Reading an antibody interface with Wzc, edit by edit

The target is a protein annotated as the tyrosine-protein kinase Wzc from a gammaproteobacterium, possibly just one domain of it.

Target sequence: MTLQQDKPLLLIDTADVRVAEFSLPPGQAGERHYHSNVSEYCYCLEGILSVTLEGCPRKTLSPGERQLIPAGVPHQVANTGEVSCRYLVVQGVGVFDFIRCADTTVSD

The binder is an antibody Fv, and it starts as: VH: QVQLQQWGAGLLKPSETLSLTCAVYGGSISINLWSWIRQPPGKGLEWIGEILGTGLTDYNPSLKSRVTISVDTSKNQFSLKLSSVTAADTAVYYCARLFTDSKSEYHANWGQGTLVTVSS VL: DVVMTQSPLSLPVTPGEPASISCRSSQSLLQINGSSFLDWYLQKPGQSPQLLIYLGSNRASGVPDRFSGSGSGTDFTLKISRVEAEDVGVYYCMQLRQTPFTFGQGTKVEIK

In silico complex, binder last:
Amino acid sequence: MTLQQDKPLLLIDTADVRVAEFSLPPGQAGERHYHSNVSEYCYCLEGILSVTLEGCPRKTLSPGERQLIPAGVPHQVANTGEVSCRYLVVQGVGVFDFIRCADTTVSD
Amino acid sequence: QVQLQQWGAGLLKPSETLSLTCAVYGGSISINLWSWIRQPPGKGLEWIGEILGTGLTDYNPSLKSRVTISVDTSKNQFSLKLSSVTAADTAVYYCARLFTDSKSEYHANWGQGTLVTVSS
Amino acid sequence: DVVMTQSPLSLPVTPGEPASISCRSSQSLLQINGSSFLDWYLQKPGQSPQLLIYLGSNRASGVPDRFSGSGSGTDFTLKISRVEAEDVGVYYCMQLRQTPFTFGQGTKVEIK
């Protein structure tokens, strides 16, 4: 069992808007997933956060930088730095879901 | 202080698979990003790919179809396989830790390099 | 891919002279905090590359203060205020903004 992320701090959680802070230890990654109906901003607060959208190069974010993730786009975040990272996720407007992608990242 | 030591076969025939291993000392493989880089003789550096200690990989698109990077946490090691080699794959191969945060006292660490020659 | 272009590719120097190496990226490497995802390496003859400058302008541990990095966004400079004989080798810039991470072609510094 791998503990990939600390429990999120929910700041806003309504029927159609969600805002949460997450932490990732060094070398840890979230699951590859997408959201059917919501766009997401992923905003680095501390440390280094790398964000990969399907079909795009992985980008490195430093504190204050953000990445828009359109609805329906598979994505994955990872802490590629040497210290813990914190990041903010802003999702909306729409009904939230979390659709895990099968682990098919084998050399695509 | 992290140190990297690497090994593997240095002479291959065309179509064989290159296989190199890198051991990590002075730190846990599980908490960092680990890379392979190569340098053809007399030429510049090319990033091959990397692996997080949790197993997530990212590969240079130019090599992606032939590259596999793996981690063995029980041995504190990570490895490179490059299939279907040709003479163009002749290079010195380095394992490395490349990324460093601005506040870290830890800096990039490179293995000693392994010359891999693919016979023609 | 982010293309990194170095100039000059060959730089003969006399010890005691200053030296300057330019690196340009095809995309901005700038972070919001004003630093850039750009590192400089020196590869001395027969050795592995060693980090000199990280994140645009920070000297790595043990690197003499005659080395300095400057620039922002897409244009970067490594300066050696007074070249010493031990500074010979090939200098590379590398971007870490996005994968694949890419290097400049290298600048060979040698004593003339």

The site combines a strand and its flanking loops, from P57 to E65, with loops around G27 and T80. Target residues carry no prefix, while H: and L: mark the binder's heavy and light chains, each numbered sequentially rather than by an antibody scheme. All structures here are computer models, and every effect on binding is predicted from them, not measured. Each candidate is compared with the baseline, the best design so far.

1. Is H:F99Y worth synthesizing for tighter binding? No, it is predicted to bind worse. H:F99, in CDR-H3, only grazes T80, and the tyrosine version cannot be placed reliably on the target. The added hydroxyl may be hard to accommodate, but no contact shows this.

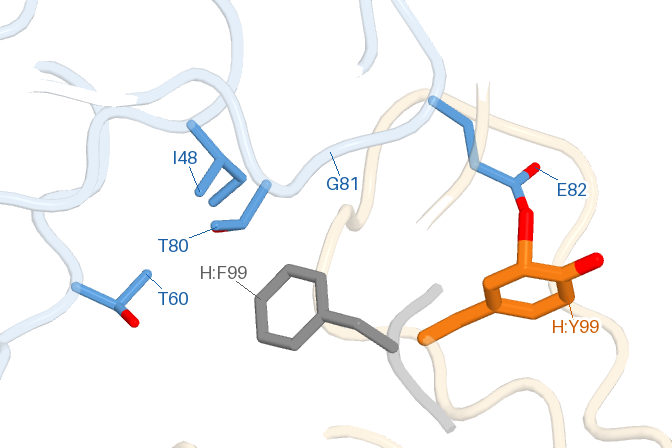
H:F99Y near target T80, G81 and E82, with the old side chain gray, the new one orange and target residues blue. Here and below, any dashes link polar atoms that lie close in one sampled model; the text counts only contacts that most of the models share.

2. Does a candidate with H:S104K, L:Q31V, L:F37M and L:L96P bind more tightly than the baseline? No, the prediction is far weaker binding. In the baseline, L:Q31 hydrogen-bonds to S62, L:F37 rests against T60, the L:L96 backbone bonds to T60, and H:S104 has no lasting contact. No trustworthy complex emerges, so the edits cannot be judged separately.

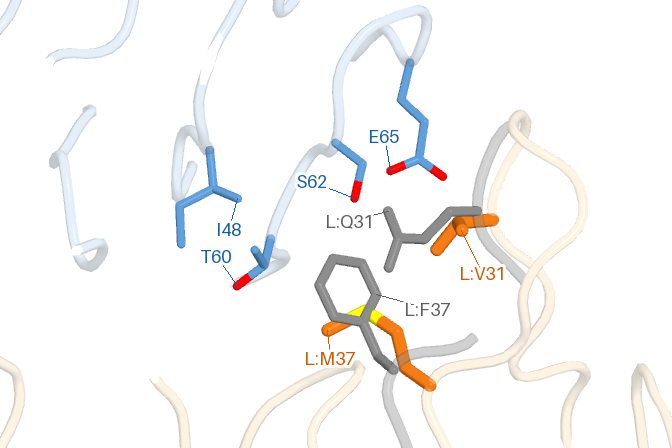
L:Q31V and L:F37M with target I48, T60, S62 and E65.

3. Do H:S30K, H:T54S, H:T100S and L:Q31L together weaken the interaction? Yes, greatly, by prediction. H:S30 lies at the fringe near P26 and G27, while the other original residues hydrogen-bond to the G27 backbone, E82 and S62, respectively. The candidate's placement is uncertain, so we cannot tell which bonds survive.

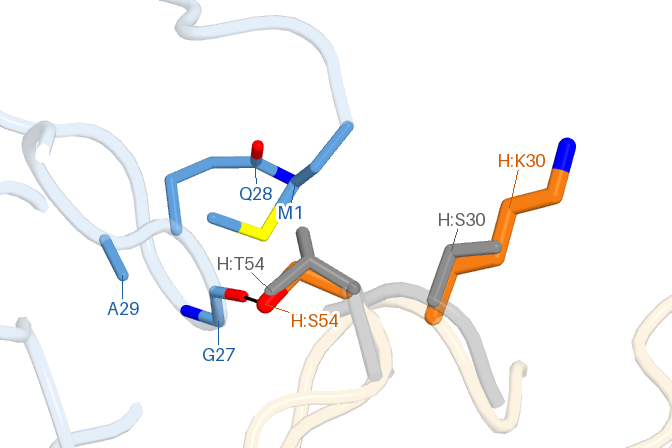
H:T54S and H:S30K with target G27, Q28 and A29.

4. Stronger or weaker: which describes L:R97K? Weaker, in the model. This CDR-L3 arginine pairs backbone to backbone with T60, reaches the T60 backbone with its side chain, and forms a salt bridge with E65. Lysine yields no dependable structure. It keeps the charge, but may be unable to replace arginine's broad, hydrogen-bonding tip.

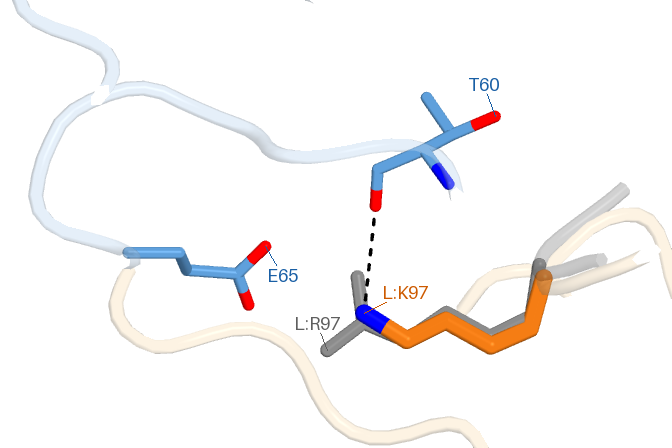
L:R97K with target T60 and E65.

5. Does L:L96T hold the target more tightly? No, computed binding is weaker. L:L96 bonds to T60 through its backbone, which threonine could do too, yet the candidate finds no clear binding position. The contacts leave this unexplained, though branching close to the backbone might disturb the loop.

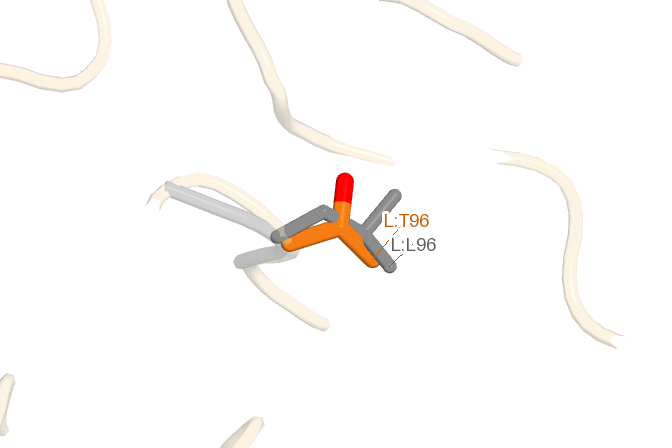
L:L96T, with no target residue near enough to draw.

6. Is a candidate with H:T100L, H:D101R, H:S102N and L:I32A worth making? Likely yes: predicted binding improves, and it becomes the baseline. In CDR-H3, H:L100 gives up threonine's bond to E82 and just brushes T80. H:R101 still lies against I48 but drops aspartate's contacts with G81 and the E82 backbone, while H:N102 comes within light reach of E82. L:A32 keeps isoleucine's packing on G64 and E65 and its backbone bond to E65. Removing a negative charge near E82 may help, but no edit is isolated.

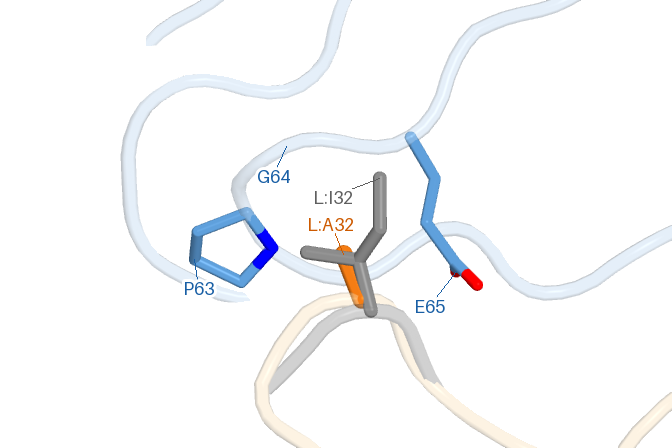
L:I32A with target P63, G64 and E65.

7. Do H:T54L and L:Q31P give a tighter binder than the baseline? No, a much looser one is predicted. The side chains that bond to the G27 backbone and S62 both become nonpolar, and proline also constrains CDR-L1. Without a reliable model of the complex, either edit could be responsible.

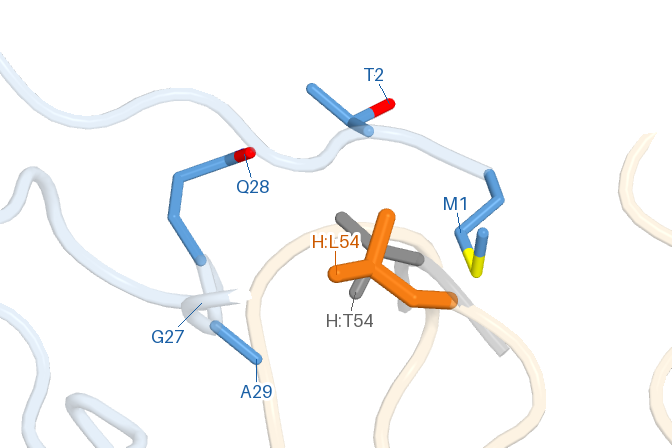
H:T54L with target G27, Q28 and A29.

8. Do H:N32D and L:F101W weaken the interaction? Yes, according to the prediction. H:N32 sits at the edge of E82, so aspartate brings like charges together, a plausible penalty. L:W101 touches R58 and T60 as faintly as phenylalanine does. Elsewhere, H:R101 gains a salt bridge with E82 and H:F99 settles on T80, but H:L56 leaves Q76 and L:L96 loses its bond to T60.

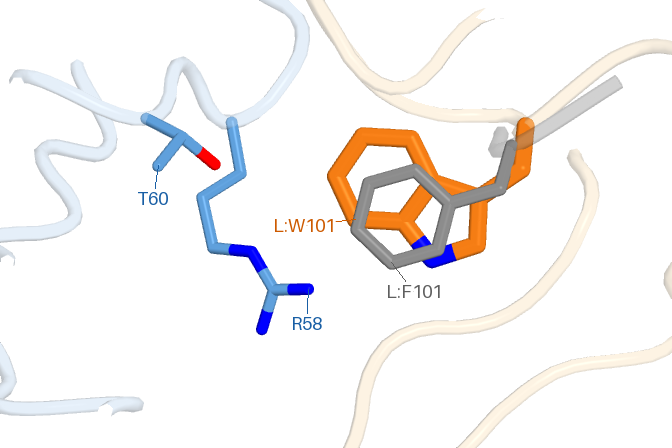
L:F101W with target R58 and T60.

9. With H:N32R, H:G55I, H:L100T and L:F37R, is binding stronger or weaker? Far weaker, as computed. In the baseline, H:N32 and H:L100 skim E82 and T80, H:G55 has no stable contact, and L:F37 leans on T60. No convincing arrangement is found. Replacing that ring with a charge, or stiffening a glycine position, could each be costly.

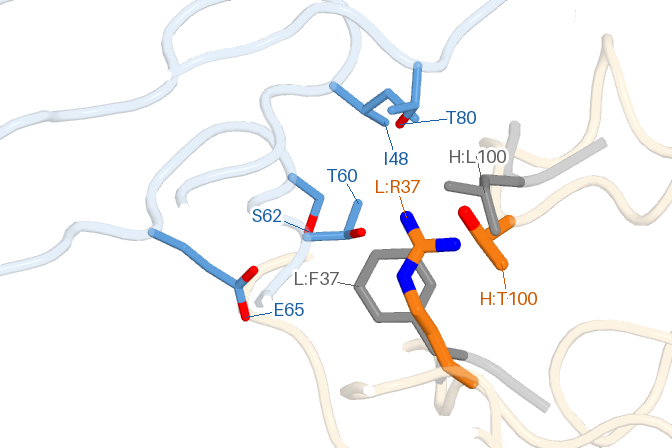
L:F37R and H:L100T with target I48, T60, S62 and T80.

10. Does H:N32S bind the target more tightly? Yes, it is predicted to, and it is carried forward. Asparagine at this CDR-H1 position hardly reaches E82, whereas serine hydrogen-bonds to it. A small, neutral hydroxyl appears to suit this carboxylate, and here the edit stands alone.

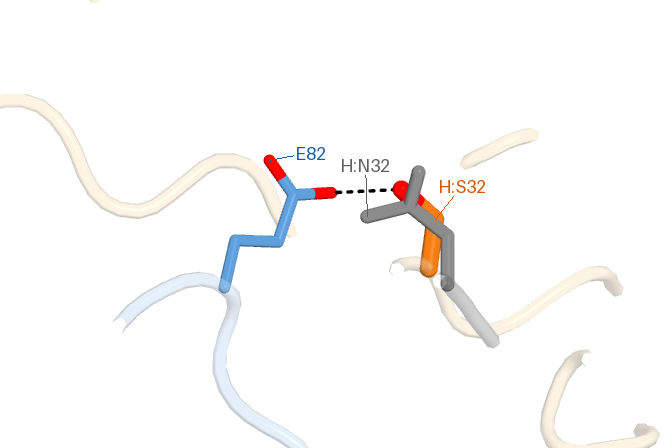
H:N32S with target E82.

11. Would H:L33H with H:T54S be worth synthesizing? Probably: modelled binding is tighter, and both edits join the baseline. Leucine simply packs against T80, while histidine hydrogen-bonds to its backbone. H:S54 keeps threonine's bond to G27, adds a backbone-to-backbone bond there, and rests against Q28. Both changes seem to suit exposed loop backbone, though their shares are unknown. H:T54S also appears in candidate 3, so a losing group need not condemn each member.

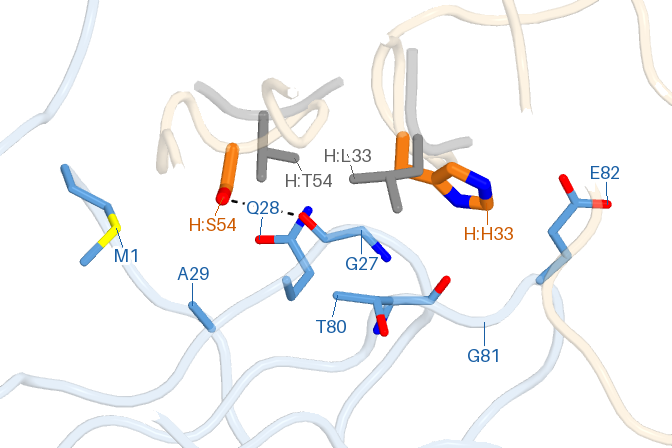
H:T54S and H:L33H with target G27, Q28 and T80.

12. On this baseline, does L:R97K bind more tightly? No, predicted binding falls sharply. Lysine keeps the E65 salt bridge and the backbone pairing with T60, but loses the other hydrogen bonds to T60, including the one from the side chain. H:H33 gains packing on T80, apparently too little to compensate. Charge alone does not seem sufficient here.

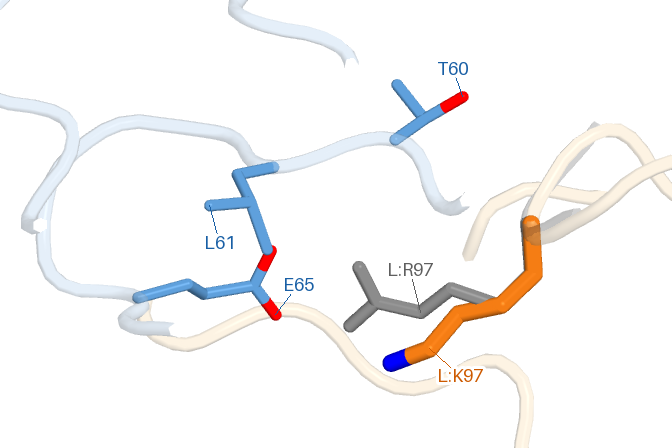
L:R97K with target T60, L61 and E65.

13. Do H:F99G and L:S35G weaken the interaction? No, it is predicted to tighten, and this becomes the baseline. Neither position holds a steady target contact before or after, but H:I31 now packs against P26. The glycines may let the loops settle differently, although the contacts do not establish how.

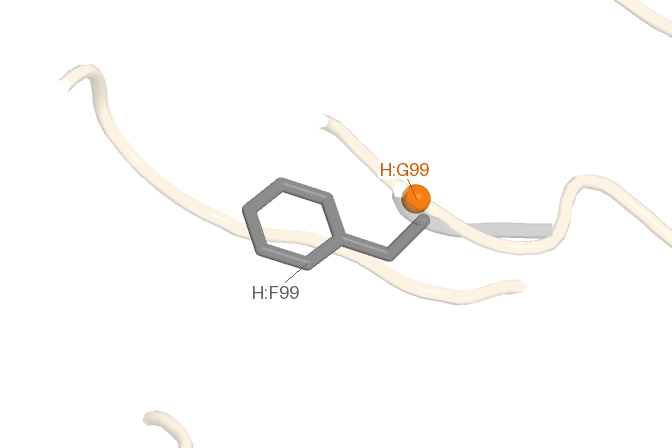
H:F99G, with no target residue near enough to draw.

14. Is a candidate with H:E50Q, H:L56R, L:A32L and L:Q98W stronger or weaker? Much weaker, by calculation, with no credible bound structure. Glutamine removes the charge that pairs H:E50 with R58. The other edits add bulk where H:L56 meets Q76, L:A32 meets G64 and E65, and L:Q98 meets P57 and K59. The lost charge is a reasonable suspect, but is not tested alone.

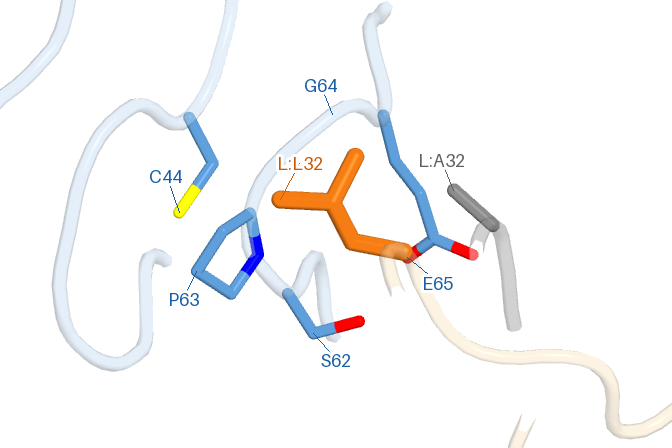
L:A32L, overlaid on the earlier design's pose, with target P63, G64 and E65.

15. Do H:S32N and L:F37W tighten the hold on the target? No, the model makes it far weaker. Asparagine touches E82 without serine's hydrogen bond, undoing the edit from candidate 10. Tryptophan spreads beyond T60 onto I48, L61 and S62, while L:Q31 loses its bond to S62. The wider contact evidently does not rescue the pair.

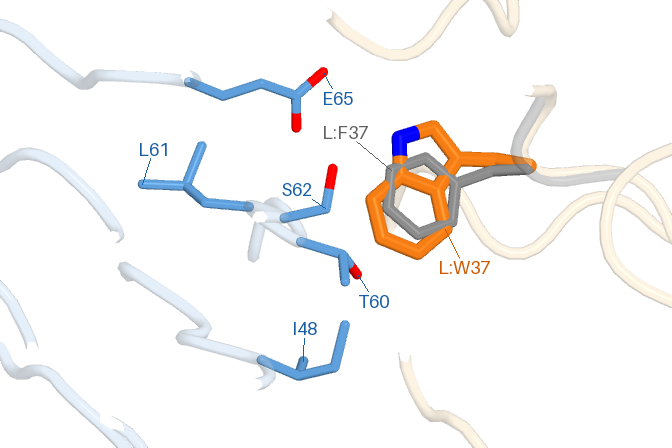
L:F37W with target I48, T60, L61 and S62.

16. Is L:Q31M worth making for tighter binding? Probably not; predicted binding is about unchanged, so the baseline stays. Methionine gives up the S62 hydrogen bond and only skims S62 and E65, while L:F37 picks up packing on S62. That bond therefore looks replaceable, and its loss alone is unlikely to explain the earlier large drops.

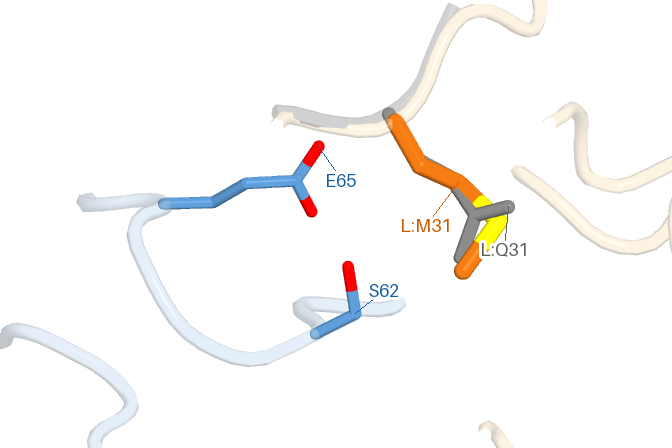
L:Q31M with target S62 and E65.

17. Do H:S32Q, H:L52A, H:G55D and L:F37D beat the baseline? No, computed binding is far weaker. The edits lengthen the serine that bonds to E82, trim the leucine lying against G27 and T80, and put acids at a noncontacting glycine and in place of the ring on T60. The complex is too uncertain to assign blame.

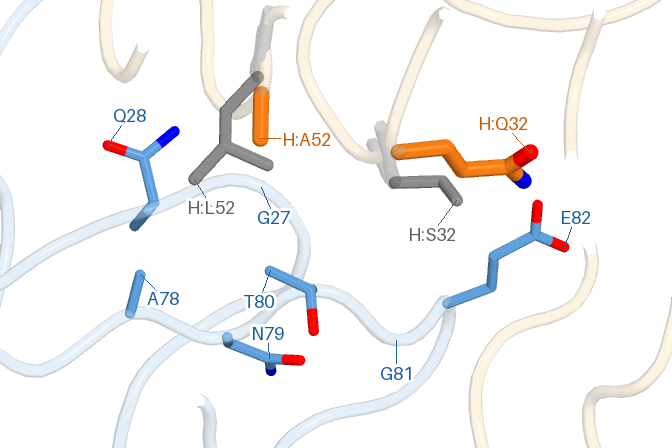
H:L52A and H:S32Q, overlaid on the earlier design's pose, with target G27, T80 and E82.

18. With the glycine edits in place, does L:R97K weaken the interaction? Yes, that is the prediction. Lysine keeps the bonds its backbone makes to T60, but loses the side-chain bond to T60 and the E65 salt bridge. H:I31 also slips off P26. Wherever lysine can be modelled, that side-chain bond to T60 is missing, suggesting that arginine's shape matters.

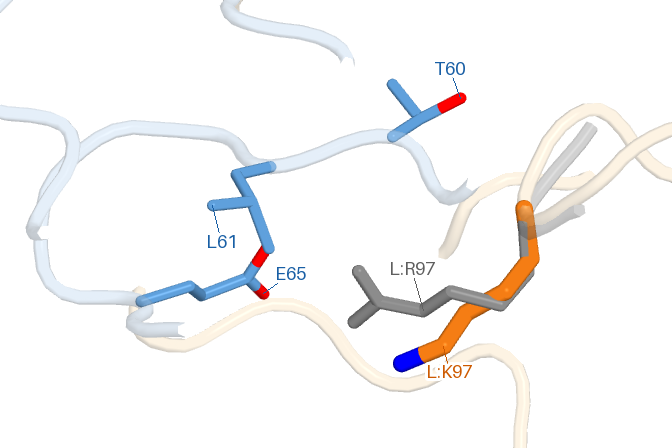
L:R97K with target T60, L61 and E65.

The best design overall is candidate 13, predicted to bind far better than the start, with a confidently modelled interface. It carries H:N32S, H:L33H, H:T54S, H:F99G, H:T100L, H:D101R, H:S102N, L:I32A and L:S35G.

Final sequence: VH: QVQLQQWGAGLLKPSETLSLTCAVYGGSISISHWSWIRQPPGKGLEWIGEILGSGLTDYNPSLKSRVTISVDTSKNQFSLKLSSVTAADTAVYYCARLGLRNKSEYHANWGQGTLVTVSS VL: DVVMTQSPLSLPVTPGEPASISCRSSQSLLQANGGSFLDWYLQKPGQSPQLLIYLGSNRASGVPDRFSGSGSGTDFTLKISRVEAEDVGVYYCMQLRQTPFTFGQGTKVEIK

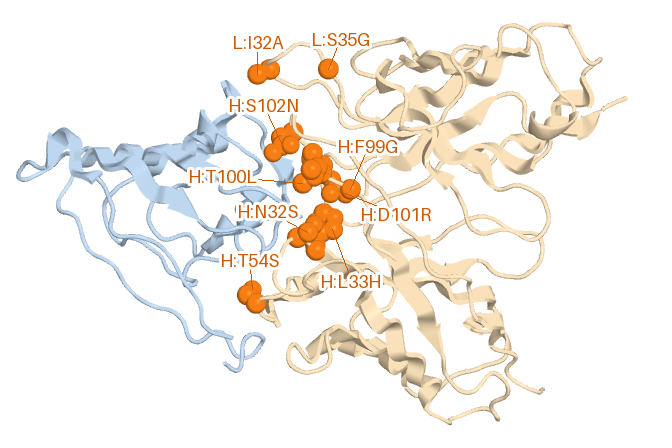
The final complex, with the target pale blue, the binder pale orange and side chains that differ from the start as orange spheres.

So what does this target want? Along R58 to E65, the predictions favor backbone pairing from CDR-L3, with L:T99 on R58 and L:L96 and L:R97 on T60. Arginine at L:97 is the best-supported requirement, bridging T60 and E65. The acids H:E50 and H:D58 pair with R58, L:F37 covers T60, and a small L:A32 is enough against G64 and E65. L:31 accepts glutamine or methionine.

At the other loops, the models favor compact hydrogen-bonding side chains: H:S32 for E82, H:H33 for the T80 backbone and H:S54 for G27, the last two supported only as a pair. The unedited H:R97 ends up in a salt bridge with E82, while H:I31, H:L52 and H:L56 supply nonpolar packing.

The predictions argue against lysine at L:97, threonine at L:96 and tyrosine at H:99. Less firmly, because these edits come in groups, they discourage an acid beside E82, neutralizing H:E50, and replacing L:F37.